# Nanobody edits against a Pseudomonas aeruginosa DUF1804 family protein

Target, the DUF1804 family protein: MAHPKETRDALRRAYVLDRQSLEVAAAMFGVSGTARRWKQQAEAEGDDWDKAQSAQLLAGGGLEDVARQVLAGLVTQFQATMEAIQVDVDIKSPP

Starting nanobody, numbered sequentially along the chain: QVQLQESGGGLVQPGGSLRLSCAASGTDISEYVVGWYRQAPGKERELVASIGDGDRTYYAESVEGRFTISRDNVKNTLYLQMNSLKPEDTAMYYCRDMYKDSWGQGTQVTVSS

All structures and binding changes described here were predicted by computation, not observed in experiments.

## Round 1

The nanobody's CDR3 was edited from D to T at position 101. D101 had packed against target R13 and formed a salt bridge with it. The variant's predicted affinity stayed about level with that of the parent sequence, the best design so far, which was retained. T101 still lay against R13, suggesting that this salt bridge was dispensable.

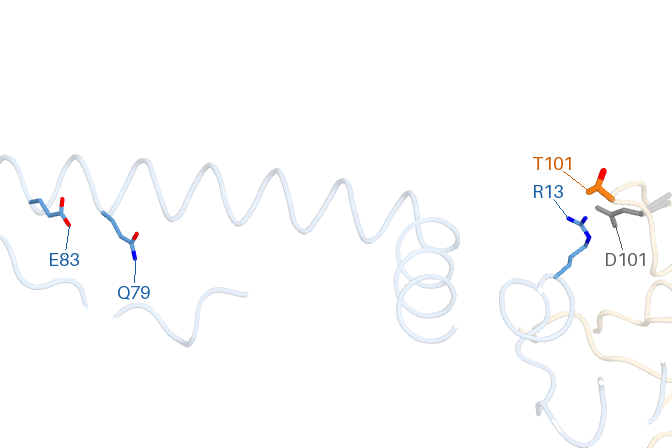
D to T at position 101, with the old side chain gray, the new one orange, and target R13, Q79 and E83 blue. Dashes in these pictures mark polar contacts in a single prediction; the discussion ignores those that don't recur across predictions.

## Round 2

The edit was E to D at position 31 in CDR1, where E31 had hydrogen-bonded to the backbone of target M1. The model suggested little effect on recognition, and the edit was dropped. The shorter D31 made no lasting contact, while binder L47 gained packing against target Q20. The bond to M1 probably contributed little.

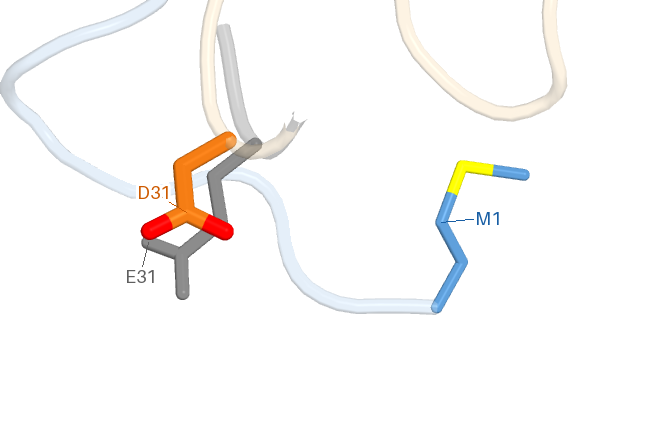
E to D at position 31, beside target M1.

## Round 3

Four edits were combined: E to I at position 31, Y to F at 32, Y to T at 58 and S to P at 102. E31 had bonded to target M1, Y32 had touched target A2, and Y58 had rested on target V24 and M28; S102 had no stable partner. Relative to the parent sequence, the set greatly lowered predicted affinity and was discarded. No reliable binding mode emerged, and no single edit could be blamed.

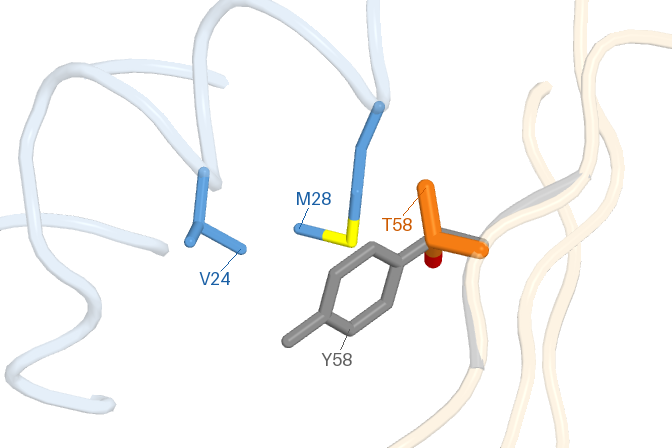
Y to T at position 58, overlaid on the earlier pose with target V24 and M28.

## Round 4

CDR3 was edited from R to P at position 96. R96 had formed a salt bridge with target D18, although it lay near the like-charged target R13. Computed affinity declined, so R96 was kept. The variant could not be placed with confidence. Proline may have hurt by removing the charge pair or by constraining the base of the loop.

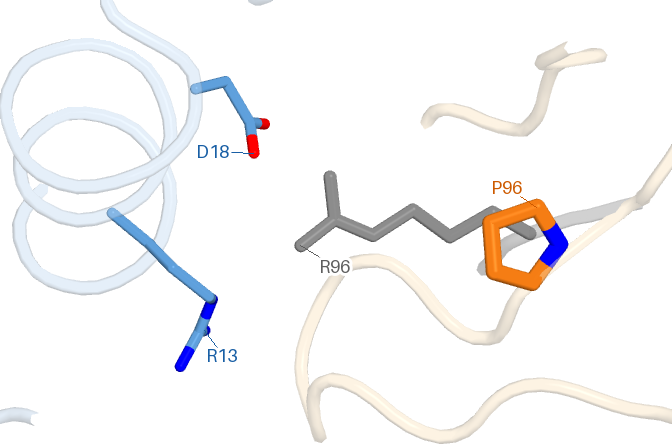
R to P at position 96, overlaid on the earlier pose with target R13 and D18.

## Round 5

The edit was M to R at position 98 in CDR3, where methionine had packed against target M28 and F29. It was a winner for predicted binding by a wide margin, and the variant became the parent sequence.

R98 formed a salt bridge with target D18, a hydrogen bond to Q20 and a backbone hydrogen bond to R13. The nanobody also shifted: its Y37 met target D18, its L47 moved from target M28 to Q20, and its D53 bonded backbone to backbone with target M28. Binder Y32 and R56 left target A2 and G30, respectively. Arginine's long, charged side chain probably suited the polar D18 and Q20 patch, though the rearrangement may also have contributed.

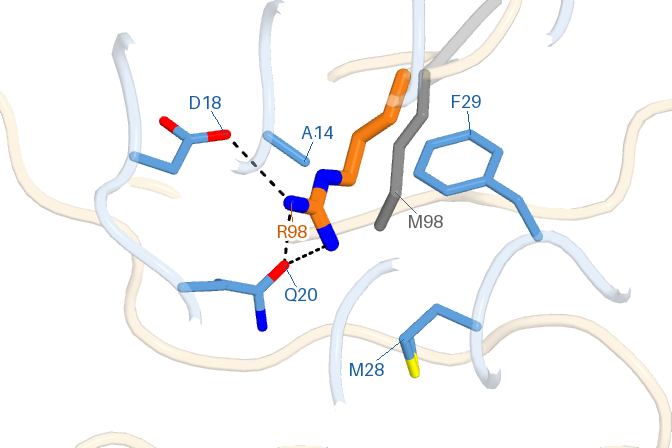
M to R at position 98, among target A14, D18, Q20, M28 and F29.

## Round 6

CDR2 was edited from S to D at position 50, where serine had only grazed target M28. Taken alone, this edit was predicted to make binding much less tight, and it was rejected. The model found no dependable pose. A larger, charged side chain probably fitted poorly beside the nonpolar methionine.

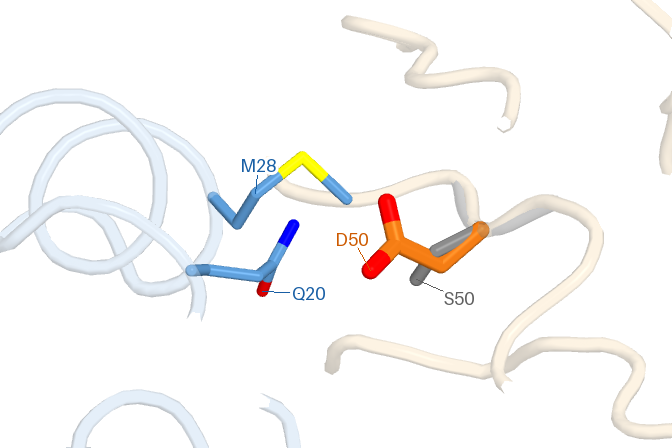
S to D at position 50, overlaid on the earlier pose with target Q20 and M28.

## Round 7

The edit was Y to I at position 99 in CDR3. Y99 had packed against target E6 and T7, hydrogen-bonded to E6 and the H3 backbone, and made a backbone hydrogen bond to R13. The variant's predicted affinity rose above that of the parent sequence, which it replaced.

I99 lost the hydrogen bonds to H3 and E6, kept the one to R13, and packed against target E6 and F29. Binder S50 and K100 gained packing with target M28 and E6, respectively. A compact hydrophobic side chain may have fitted better beside F29.

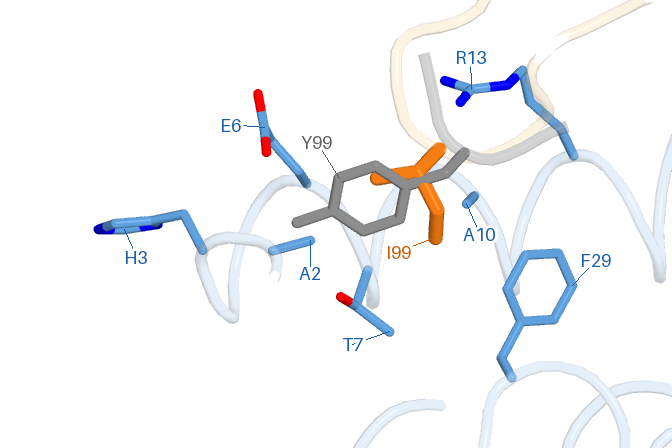
Y to I at position 99, among target H3, E6, T7, R13 and F29.

## Round 8

CDR2 was edited from Y to A at position 58, removing a ring that had rested on target V24. Modelled recognition was essentially unaffected, and the parent sequence stood. A58 only brushed target Q20, V24 and M28, so the ring appeared to add little.

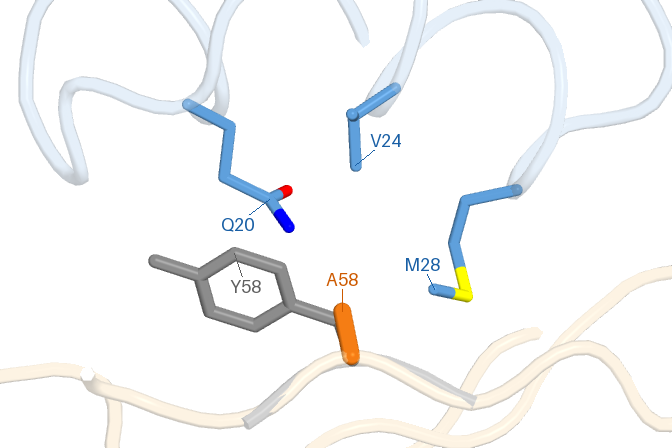
Y to A at position 58 near target Q20, V24 and M28, with the old binder overlaid on the new pose.

## Round 9

The edit was D to H at position 53 in CDR2. D53 had touched target G30 and shared a backbone-to-backbone hydrogen bond with M28. Predicted affinity remained near baseline, and the edit was not adopted. H53 kept both contacts, plausibly because a main-chain bond depends little on the side chain. Elsewhere, binder E44 lost its salt bridge with target R19.

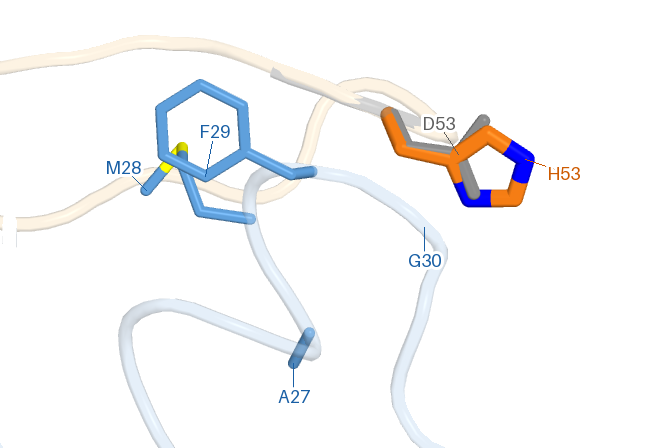
D to H at position 53 near target A27 through G30, with the old binder overlaid on the new pose.

## Round 10

CDR2 was edited from R to K at position 56, where arginine had lain against target A27. Computed affinity held steady, leaving the parent sequence unchanged. Lysine, also long and positive, preserved that packing. The salt bridge from binder E44 to target R19 again disappeared without evident cost.

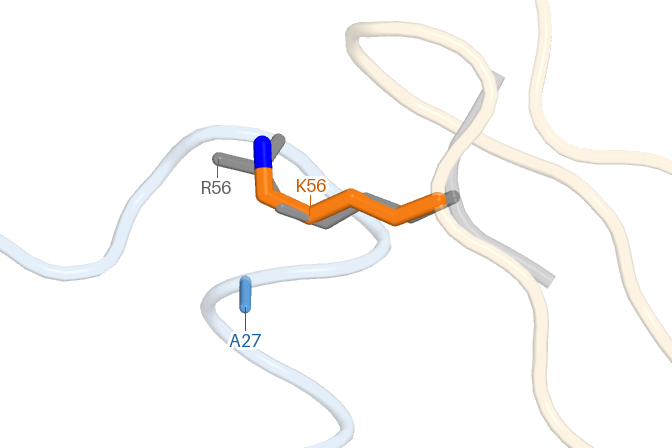
R to K at position 56, beside target A27.

## Round 11

The edits were R to F at position 56, R to K at 96, R to S at 98 and I to M at 99. On the target, R56 had touched A27, R96 had paired with D18, R98 had engaged R13, D18, Q20 and F29, and I99 had contacted E6, R13 and F29. The combination lost heavily in predicted binding and was discarded.

F56 packed against target A27 and M28, and M99 against E6, T7 and F29. However, both salt bridges to D18 vanished, along with the bond to Q20 and the backbone bond from position 99 to R13. These polar losses probably outweighed the added packing, although no edit was isolated.

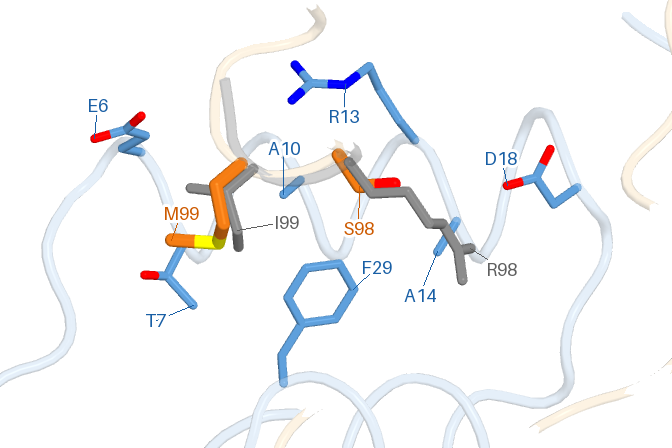
I to M at position 99 and R to S at 98, among target E6, T7, R13, D18 and F29.

## Round 12

The edit was I to V at position 51, a CDR2 residue in marginal contact with target M28. The variant was expected to bind about as tightly as the parent sequence, which was retained. V51 was equally peripheral, so the missing carbon probably mattered little.

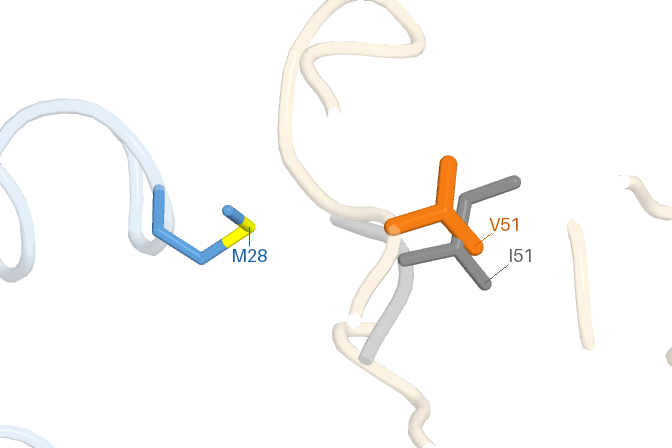
I to V at position 51, beside target M28.

## Round 13

The nanobody was edited from S to L at position 50, where serine now packed against target M28. Predicted affinity sank far below that of the parent sequence, so serine stayed. L50 still met M28, as did binder R56 and Y58, and binder R98 reached target A14, while binder L47 lost Q20. These contacts did not readily explain the decline. Together with the aspartate result, it suggested limited room at position 50, whatever the polarity.

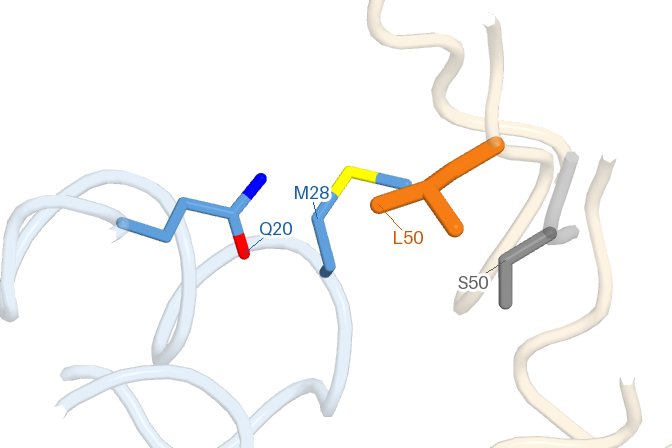
S to L at position 50, beside target Q20 and M28.

## Round 14

The edits were V to M at position 33, Y to D at 58, R to K at 98 and I to L at 99. V33 had packed against target M28 and F29, and Y58 against V24, while R98 and I99 together had engaged target E6, R13, D18, Q20 and F29. The model suggested severely hindered recognition, and the set was dropped. No trustworthy complex was obtained. Lysine may have failed to reproduce arginine's hydrogen bonds, but any of the edits could have contributed.

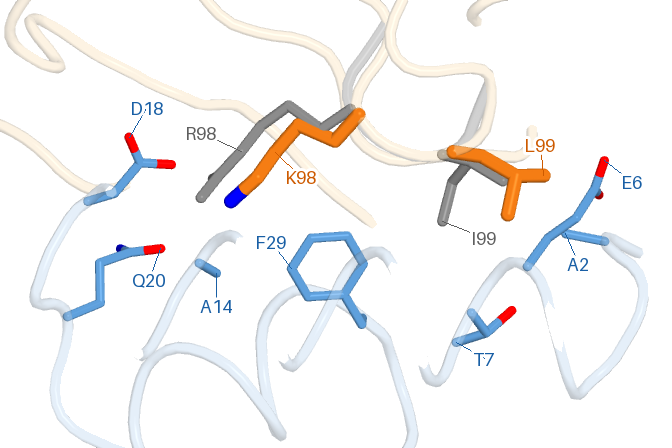
R to K at position 98 and I to L at 99, overlaid on the earlier pose with target E6, D18, Q20 and F29.

## Round 15

The edits were Y to E at position 32, D to H at 53, R to I at 56 and Y to A at 58. On the target, Y32 had grazed A2, D53 had contacted M28 and G30, R56 had touched A27, and Y58 had rested on V24. With the parent sequence as the baseline, the set raised predicted affinity, and all four edits were carried forward.

I56 packed against both A27 and M28, H53 preserved the contacts of D53, A58 touched the target only lightly, and E32 had no stable partner. Binder E44 and K100 lost their contacts with target R19 and E6, respectively. The edits at 53 and 58 had each been neutral alone. Hydrophobic packing by I56 was a plausible contributor, but its effect could not be separated from that of E32 or the combination.

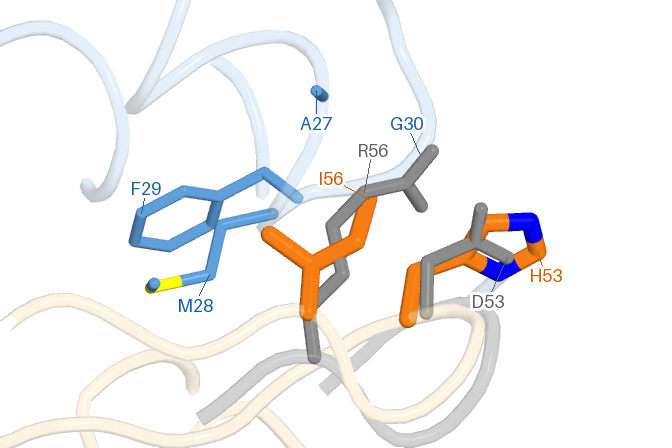
D to H at position 53 and R to I at 56, beside target A27 through G30.

## Round 16

CDR2 was edited from G to F at position 52, where glycine had just reached target M28. Computed affinity declined sharply, and glycine was kept. The binding mode became uncertain. The bulky ring may have crowded the target near M28 or distorted a loop that relied on glycine's flexibility.

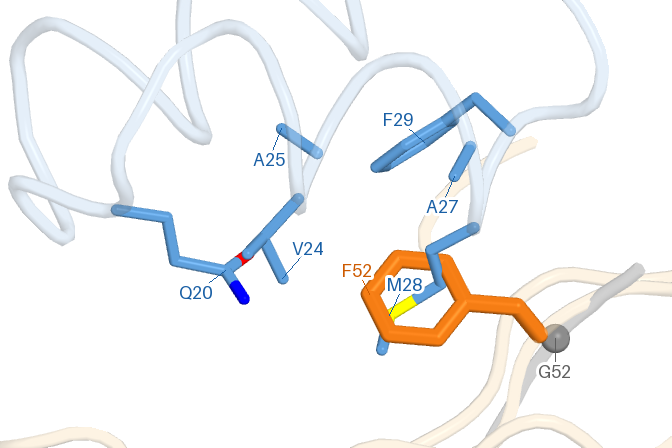
G to F at position 52, overlaid on the earlier pose with target V24, A27, M28 and F29.

## Round 17

The edits were T to Y at position 57, R to Y at 98, I to H at 99 and D to W at 101. On the target, T57 had brushed M28, R98 had bonded to R13, D18 and Q20, I99 had packed against E6, T7 and F29, and D101 had paired with R13. The set was a loser for predicted binding by a wide margin and was rejected. The model could not settle on a pose. Losing R98 was one plausible cause, confounded by the other edits.

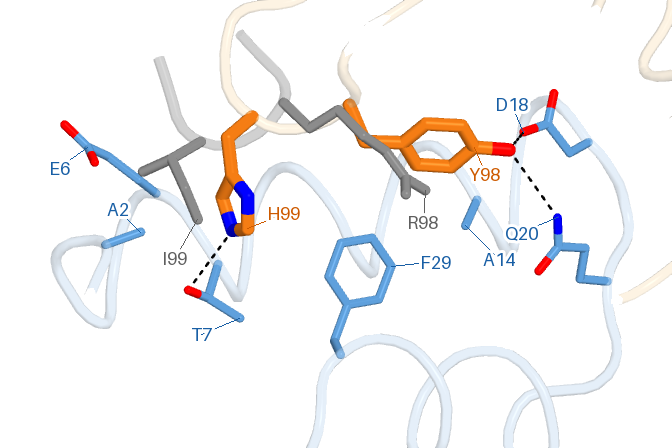
R to Y at position 98 and I to H at 99, among target E6, T7, D18, Q20 and F29.

## Round 18

The edits were S to K at position 50, H to Q at 53, T to S at 57 and D to H at 101. S50, H53 and, faintly, T57 had contacted target M28, H53 had also touched G30, and D101 had paired with target R13. The variant was expected to bind far less tightly than the parent sequence and was not adopted. Its placement was unreliable. The result was consistent with crowding at position 50, although lysine was not tested alone there.

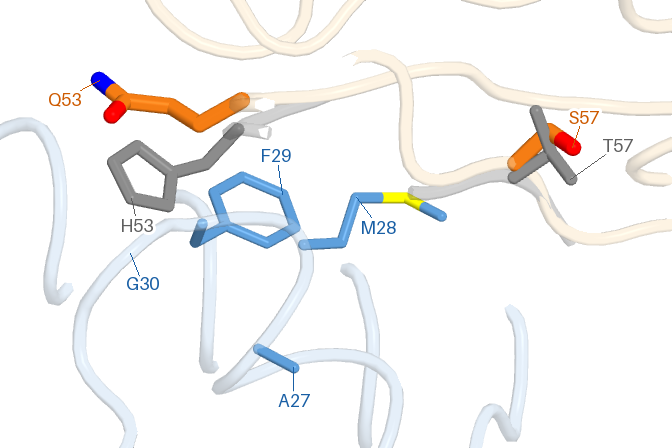
H to Q at position 53 and T to S at 57, overlaid on the earlier pose with target A27 through G30.

## Final design and target preferences

The best design came from round 15, included the edits from rounds 5 and 7, and was predicted to bind far better than the start, with a confidently modelled interface.

Final nanobody: QVQLQESGGGLVQPGGSLRLSCAASGTDISEEVVGWYRQAPGKERELVASIGHGDITAYAESVEGRFTISRDNVKNTLYLQMNSLKPEDTAMYYCRDRIKDSWGQGTQVTVSS

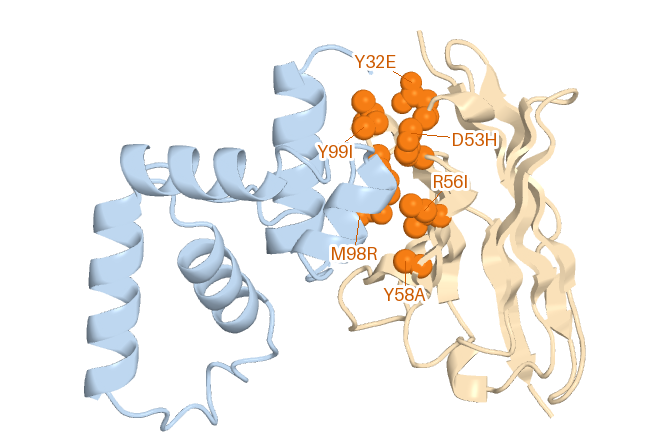
The final complex, with the target pale blue, the binder pale orange and side chains that differ from the start as orange spheres.

The predictions favored a CDR3 combining charge pairing with compact hydrophobic packing. Arginine at 98, the most beneficial single edit, engaged target D18 and Q20, while arginine at 96 supplied another salt bridge to D18. Framework residues Y37 and L47 packed against the same patch. Isoleucine was preferred to tyrosine at 99, beside target F29, and both 98 and 99 made backbone hydrogen bonds to target R13.

Around target A27 through G30, the predictions favored a close fit: small residues at binder positions 50 and 52, a backbone bond from 53, and, in the best design, nonpolar V33 and I56. The single edits tried at 31, 51, 53, 56, 58 and 101 were tolerated. The predictions argued against enlarging S50 or G52, placing proline at 96, or replacing R98, although that arginine was only ever replaced alongside other edits.